Interviewer: How does a small helical binder grip a site that mixes nonpolar side chains, backbone groups needing hydrogen-bond partners, and charged arginines? That is the problem on acetyl-CoA synthetase from Streptomyces.

The target sequence is: MTRVTVEPGDPVQRRLCVRPGTVISLVLRPRVDDKRWTDVRSSAPVFVVVTGWRVDADGTGHATLRCAGTRGGSARVTAPAKAPDVAGAARVAFTLDVTVTPYPREG

The starting minibinder is: HISDEEFLEQLRHFMEHMAALMEQFLKAMNEDEEQARQYFEAMQEFARQFREFLEEVMRQRGLIQ

Here is the predicted structure of the unmutated complex.
């Protein structure tokens, strides 16, 4: 289990390299503005699938990500946030670029 | 040359990831047709990639040409 915690003021984009089979626990601490975390999405579930999402009463978001790719691959995991009283779609507020490195091959 | 232990670990990872994709597919079927389709397509592509991996391992071990 690899834990990634995002605090207010942290960079809004991060990169991570993992092996196939890695489980990532993504913890999104409550925002200091009026926006709230809404969901977490993967651009490529073949490599990174979001298997769990919840938001605590204090506003902390929790996502569970499973990583795969025997030949390697990448996915962009995005977390939008939205003010509850504003119409329209949530906007991406954090991005995790996950690279799944392949198993070594005998060369 | 992948060891037997590494191969079994990869098989376990394949089964776990495929199960996760299937679960998300089933959850999406009644809520979001587009998302369900995306998970189904991911399952198909993942299976194809794993088949290619198996063929490569078998070739390395002399079980196929």
């Amino acid at each position: 289990m690899t834990r990634v915690t995002v605090e207010p003021g942290d960079p809004v984009q991060r990169r991570l390299c993992v092996r196939p089979g890695t489980v990532i626990s993504l913890v999104l601490r409550p925002r200091v503005d009026d926006k709230r975390w809404t969901d977490v999405r993967s651009s490529a579930p073949v490599f990174v699938v979001v298997t769990g999402w919840r938001v605590d009463a204090d506003g902390t978001g929790h996502a569970t990500l499973r990583c795969a790719g025997t030949r390697g691959g990448s996915a962009r995991v995005t977390a939008p946030a939205k003010a509850p009283d504003v119409a329209g779609a949530a906007r991406v507020a954090f991005t995790l670029d996950v690279t799944v490195t392949p198993y070594p091959r005998e060369g | 040359h992948i060891s037997d232990e590494e191969f079994l670990e990869q098989l376990r990872h394949f089964m776990e990831h495929m199960a996760a994709l299937m679960e998300q597919f089933l959850k999406a079927m009644n809520e979001d047709e587009e998302q369900a389709r995306q998970y189904f397509e991911a399952m198909q592509e993942f299976a194809r990639q794993f088949r290619e991996f198996l063929e490569e391992v078998m070739r390395q071990r002399g079980l196929i040409q």

Designer: Every structure and binding effect we discuss is computed, not measured. Each trial alters the binder and is compared with the baseline, the best design so far.

Interviewer: How does Lys27→Asn/Glu45→Phe stack up against the start?

Designer: Far behind it in predicted binding. Position 27 has no steady contact either way, and Phe45 lies against target Val46 as the glutamate does. Binder His13 even gains a hydrogen bond to target Tyr103, so the contacts don't explain the loss.

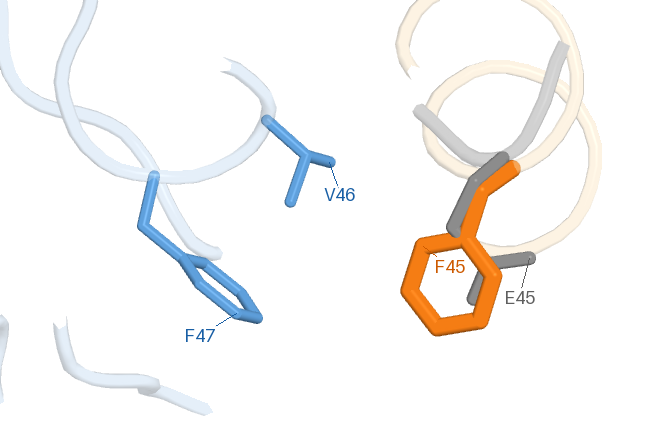
Glu45→Phe, with the old side chain gray, the new one orange, and target Val46 and Phe47 blue. Dashes in these pictures mark polar contacts in a single prediction; a bond that most other predictions lack is treated as absent in the text.

Interviewer: Is His17→Gln a gain-of-affinity substitution?

Designer: No, predicted affinity falls sharply. His17, on the first helix, hydrogen-bonds to the backbone of target Pro45 and Val46 while nestling against Val48, Val49, Arg66, Cys67 and Ala68. Glutamine bonds to the Arg66 backbone instead and touches only Arg66 and Ala68. The ring seems to combine shape and polar atoms in a way the flexible amide cannot.

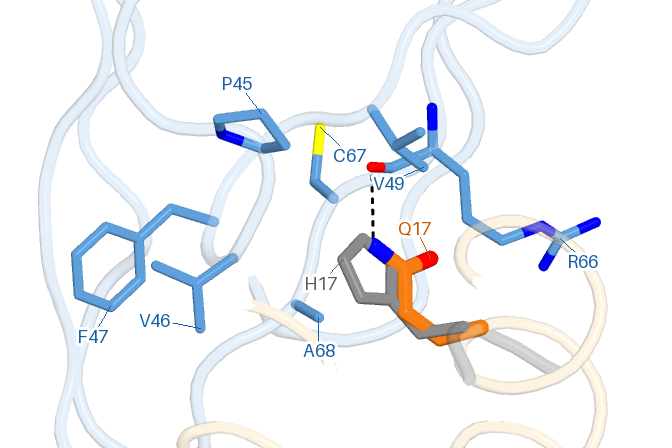
His17→Gln among target Pro45, Val46, Arg66 and Ala68.

Interviewer: Would the binder bind better or worse after His1→Asn/Leu21→Asp?

Designer: Much worse, by prediction, and no reliable bound arrangement emerges. His1, at the chain's tip, has no steady contact, whereas Leu21 on the first helix covers target Pro45 and Val49. A charge on that nonpolar patch is the likelier cause, though neither change is isolated.

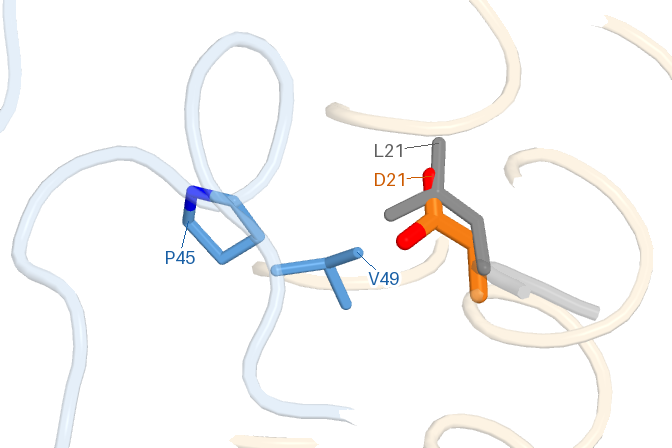
Leu21→Asp beside target Pro45 and Val49.

Interviewer: Would Gln24→Arg outcompete the baseline?

Designer: No, it is predicted to lose. Both side chains, farther along the first helix, only graze target Val49, Val50 and Thr51, leaving the reason unclear.

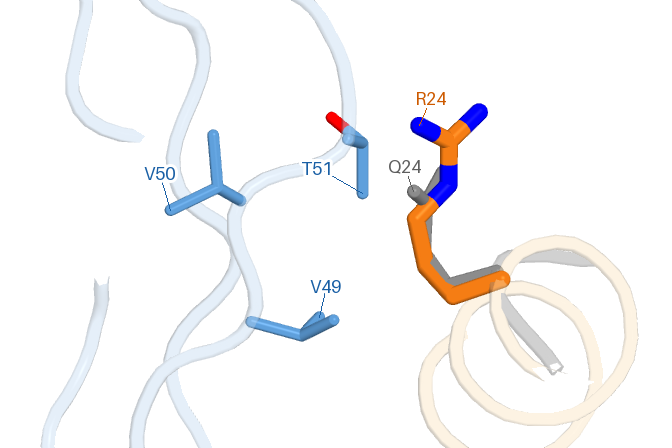
Gln24→Arg near target Val49, Val50 and Thr51.

Interviewer: How does Leu21→Val compare?

Designer: Behind the baseline in modelled binding. Valine keeps target Val49 but loses Pro45, suggesting that this position needs reach as well as nonpolar character.

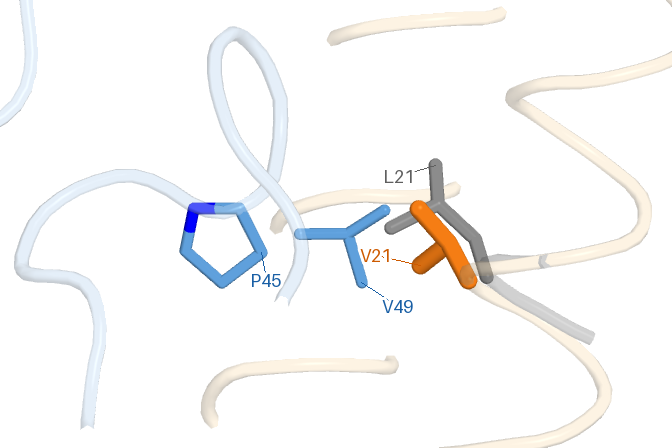
Leu21→Val with target Pro45 and Val49.

Interviewer: Does Glu45→Asp/Glu56→Ser gain affinity?

Designer: No, predicted affinity is about unchanged, so the baseline stays. Both sit on the second helix. The shorter aspartate still reaches target Val46, and serine gives up only a glancing contact with target Arg105.

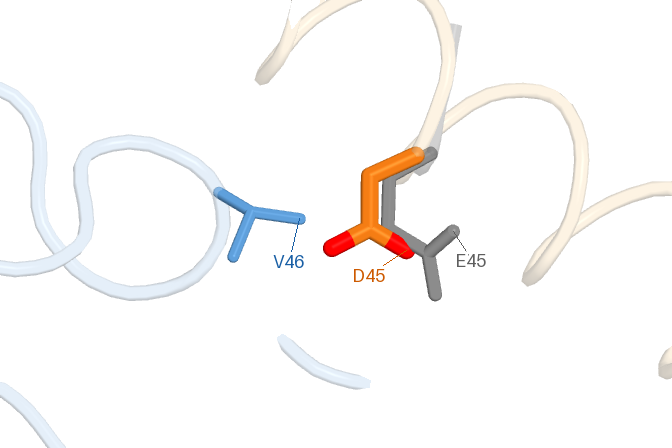
Glu45→Asp beside target Val46.

Interviewer: Is binding better or worse after His17→Tyr/Tyr39→Glu?

Designer: Far worse in the prediction, with no dependable placement on the target. Tyrosine may be too large for the histidine's niche, while glutamate puts a charge where the second helix's Tyr39 rests on target Pro45. Either could be responsible.

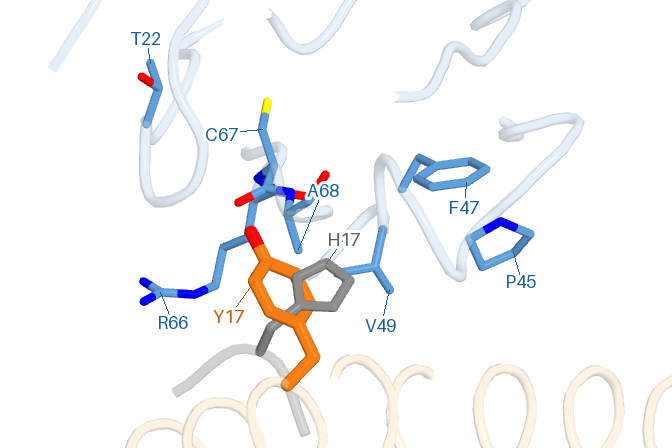
His17→Tyr among target Pro45, Val49, Arg66 and Ala68.

Interviewer: Would His13→Phe/Gln49→Glu outcompete the baseline?

Designer: No, it is expected to lose. His13 on the first helix meets target Pro20 and Gly21, and phenylalanine keeps only Gly21. On the second helix, position 49 shifts from brushing target Val46, Phe47 and Thr70 to brushing Phe47 and Arg71. The two effects can't be separated.

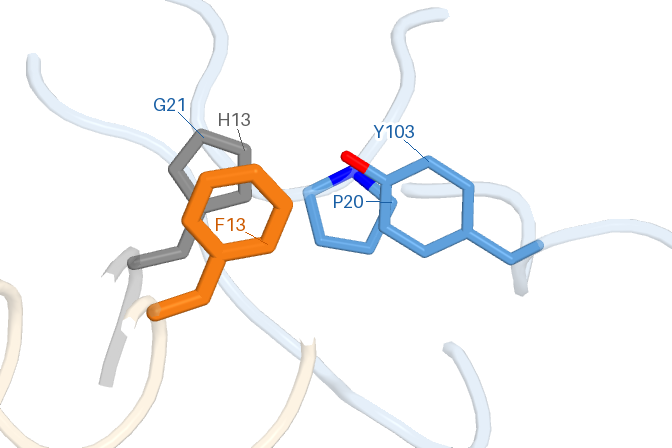
His13→Phe with target Pro20, Gly21 and Tyr103.

Interviewer: How does Gln10→Met stack up?

Designer: Ahead in predicted binding, and it becomes the baseline. Both side chains reach from the first helix to target Tyr103, but methionine's flexible, nonpolar chain probably suits an aromatic ring better than an amide does.

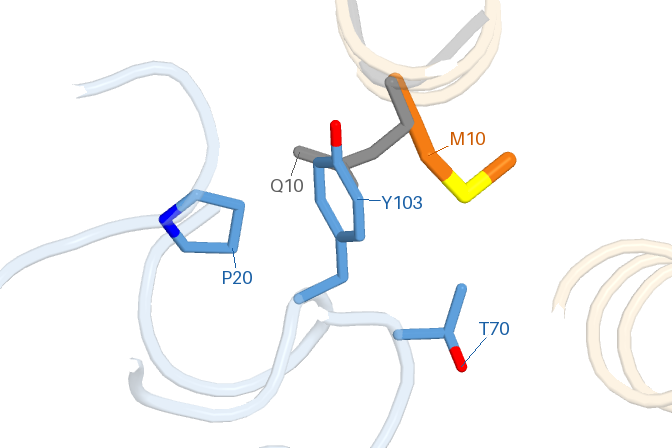
Gln10→Met with target Pro20, Thr70 and Tyr103.

Interviewer: Does His17→Leu/Glu45→Asp raise affinity?

Designer: No, computed affinity drops steeply, and the binder's placement becomes uncertain. Asp45 is tolerated in the earlier pair, so suspicion falls on leucine, whose side chain cannot make histidine's hydrogen bonds to the target backbone.

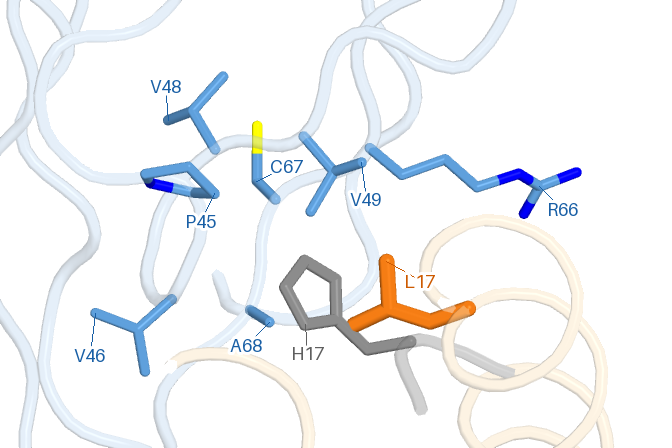
His17→Leu among target Pro45, Val46, Val49 and Arg66.

Interviewer: Better or worse with His17→Gln/Lys27→His?

Designer: Worse, as modelled. Glutamine again trades the backbone bonds at target Pro45 and Val46 for one at Arg66, and makes less contact. Position 27, on the first helix, loses a faint touch on target Thr51. Given its earlier result alone, glutamine is the likelier cause.

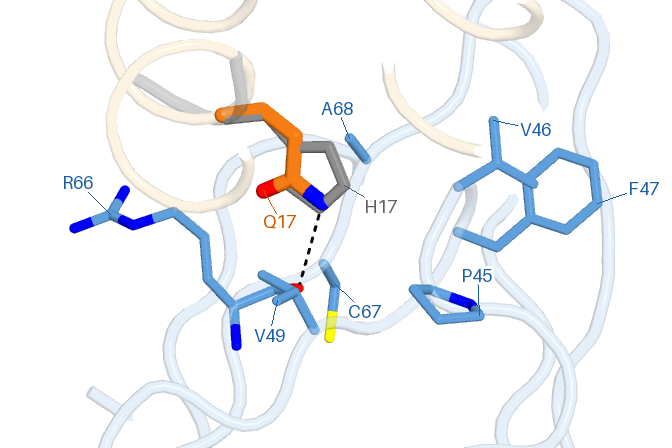
His17→Gln with target Pro45, Val46, Arg66 and Ala68.

Interviewer: Would His13→Tyr outcompete the baseline?

Designer: No, the prediction has it losing. Yet tyrosine keeps target Pro20 and Gly21, adds Ala68, and hydrogen-bonds to the Gly69 backbone. Those contacts don't account for the result, though both larger rings tried here may fit less comfortably than histidine.

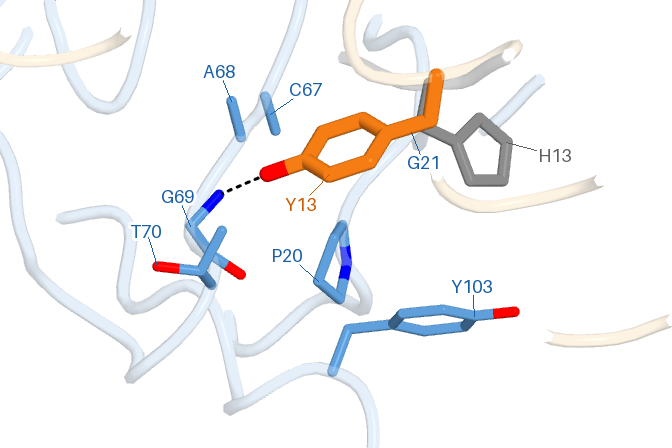
His13→Tyr with target Pro20, Gly21, Ala68 and Gly69.

Interviewer: Where does Ala42→Gly stand against the baseline?

Designer: Far behind in predicted binding. Alanine's methyl group, on the second helix, sits against target Pro45 and Val46, while glycine hardly reaches Val46. New contacts from binder Gln24 to target Thr51 and binder Tyr39 to target Val49 don't compensate. Glycine probably leaves a gap and may loosen the helix.

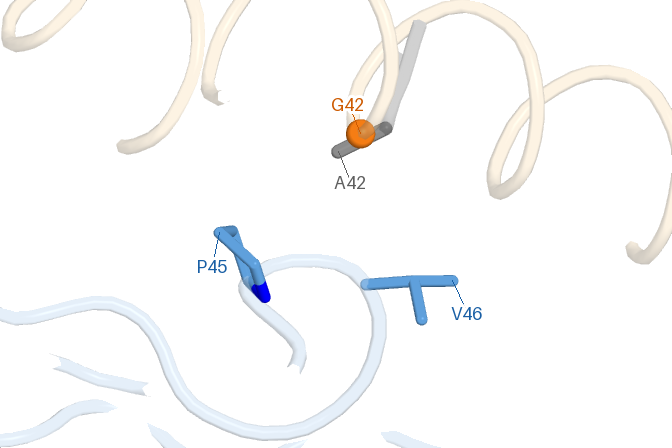
Ala42→Gly beside target Pro45 and Val46.

Interviewer: Is Glu16→Lys/Leu21→Arg a gain in affinity?

Designer: No, it reduces predicted affinity. Position 16, on the first helix, loses its salt bridge to target Arg66 and finds no steady partner. The binder also sits differently: Arg21 leaves the nonpolar patch to hydrogen-bond with the backbone of target Pro8, touch Gly9 and pair with Asp10. That again suggests the patch disfavors charge.

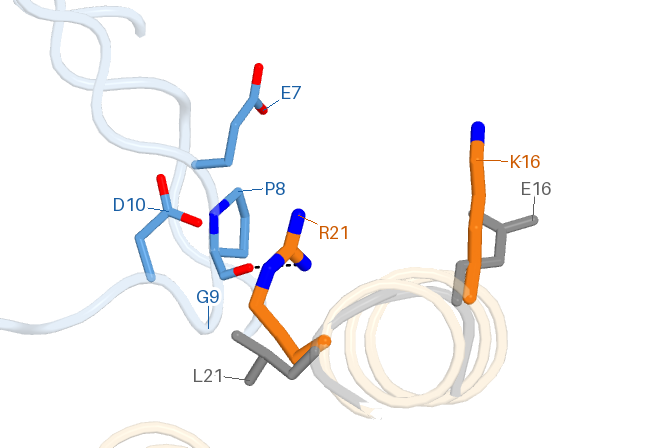
Glu16→Lys/Leu21→Arg near target Glu7, Pro8, Gly9 and Asp10, with the old binder laid onto the new pose.

Interviewer: Would it bind better or worse after Glu6→Leu/Glu9→Leu?

Designer: Better, by prediction, and both are carried forward. Early in the first helix, position 6 goes from no steady contact to lying against target Tyr103, while position 9 loses its light touch there. Binder His13 gains a hydrogen bond to that tyrosine. More nonpolar cover for the ring plausibly helps, but the credit belongs to the pair.

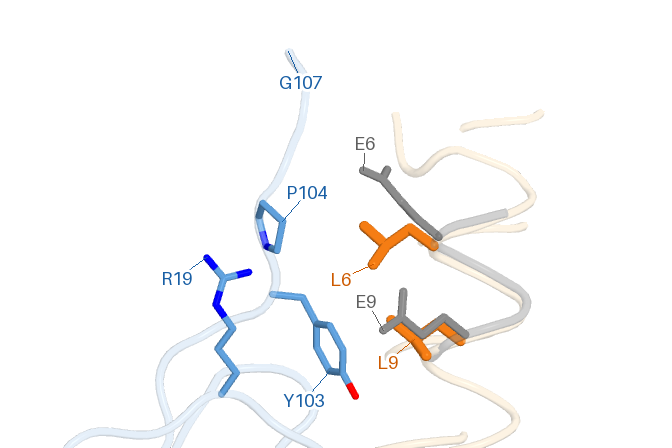
Glu6→Leu/Glu9→Leu near target Arg19, Tyr103 and Pro104.

Interviewer: Would Gln35→Gly outcompete that baseline?

Designer: Plausibly not; they are evenly matched in the prediction, and the baseline stays. Gln35 on the second helix only skims target Arg41, so glycine has little contact to lose.

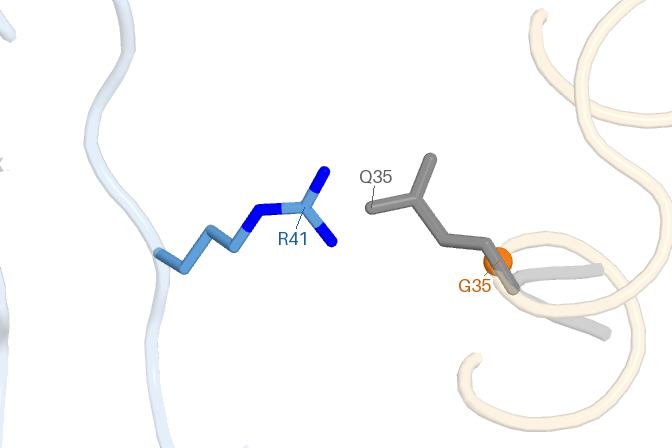
Gln35→Gly near target Arg41.

Interviewer: How does Met10→Trp compare?

Designer: Far behind in computed binding. Tryptophan keeps target Tyr103 and adds Thr70, but binder Leu6 loses its hold on the tyrosine. The bulky ring may crowd out its neighbor.

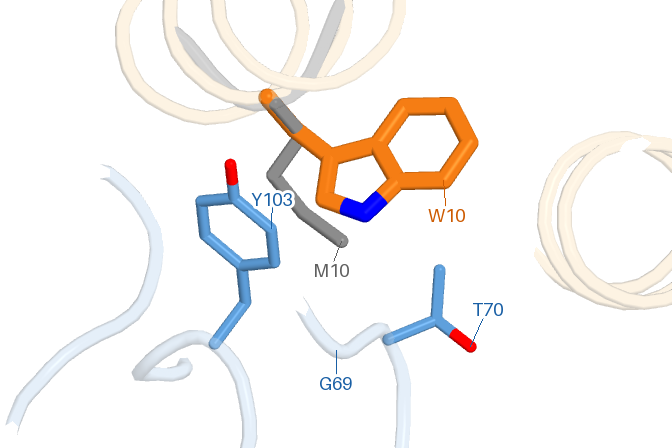
Met10→Trp with target Gly69, Thr70 and Tyr103.

Interviewer: Is Phe53→Val a gain-of-affinity substitution?

Designer: Yes, predicted affinity improves, and it joins the baseline. Either side chain reaches from the second helix to target Thr70. With valine, binder Leu9 also settles against target Tyr103, and binder Glu16 against target Arg66. The smaller residue may let the helices seat more closely.

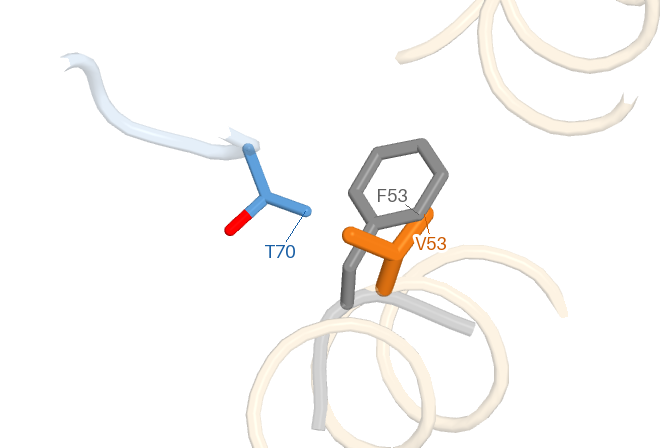
Phe53→Val beside target Thr70.

Interviewer: Better or worse after Glu16→Arg/Tyr39→Phe?

Designer: Neither; predicted binding is similar, so the baseline stays. Phe39 keeps the contact with target Pro45. Arg16 loses the salt bridge and only grazes target Arg66, and binder Glu45 slips off target Val46. The bridge and the tyrosine hydroxyl look dispensable, unless the two changes offset each other.

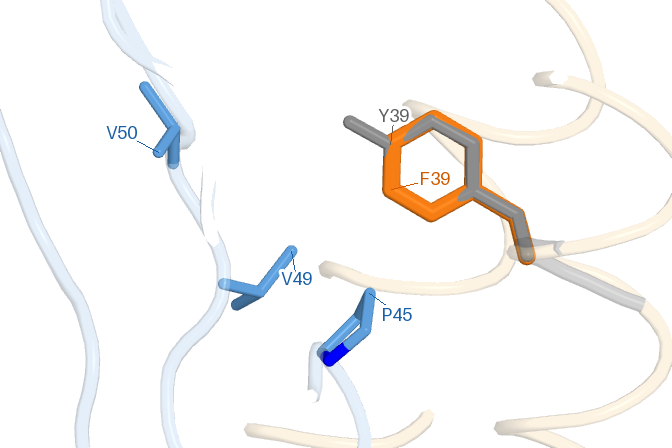
Tyr39→Phe with target Pro45, Val49 and Val50.

Interviewer: Which design is best overall?

Designer: The one carrying Glu6→Leu/Glu9→Leu/Gln10→Met/Phe53→Val. It is predicted to bind far better than the start, with a confidently modelled interface.

Its sequence is: HISDELFLLMLRHFMEHMAALMEQFLKAMNEDEEQARQYFEAMQEFARQFREVLEEVMRQRGLIQ

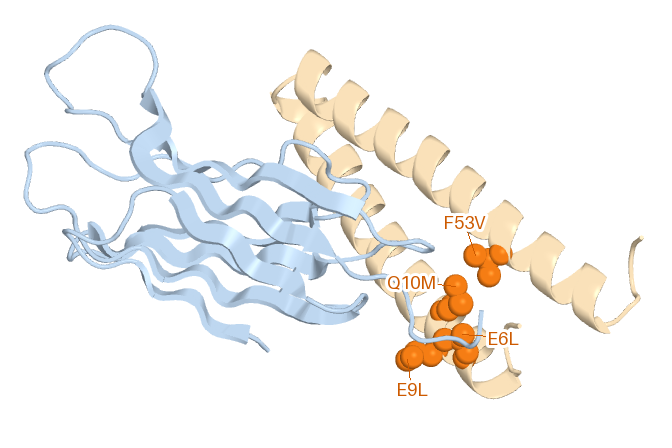
The final complex, with the target pale blue, the binder pale orange, and side chains that differ from the start as orange spheres.

Interviewer: What does this target want from a binder?

Designer: The predictions favor histidine at 17, bonded to the backbone of target Pro45 and Val46, with leucine at 21 and alanine at 42 covering the nonpolar surface nearby. Around target Tyr103, they favor the leucine pair at 6 and 9, methionine at 10 and histidine at 13. Valine is preferred to phenylalanine at 53, and either tyrosine or phenylalanine appears to serve at 39. Binder Glu16, Glu52 and Glu56 pair with target Arg66, Arg71 and Arg105, though none of those bridges is shown to be essential.

They argue against replacing His17, shortening or charging position 21, removing the methyl at 42, and putting larger rings at 10 or 13. At this site, a side chain's fit seems to matter more than how many residues it touches.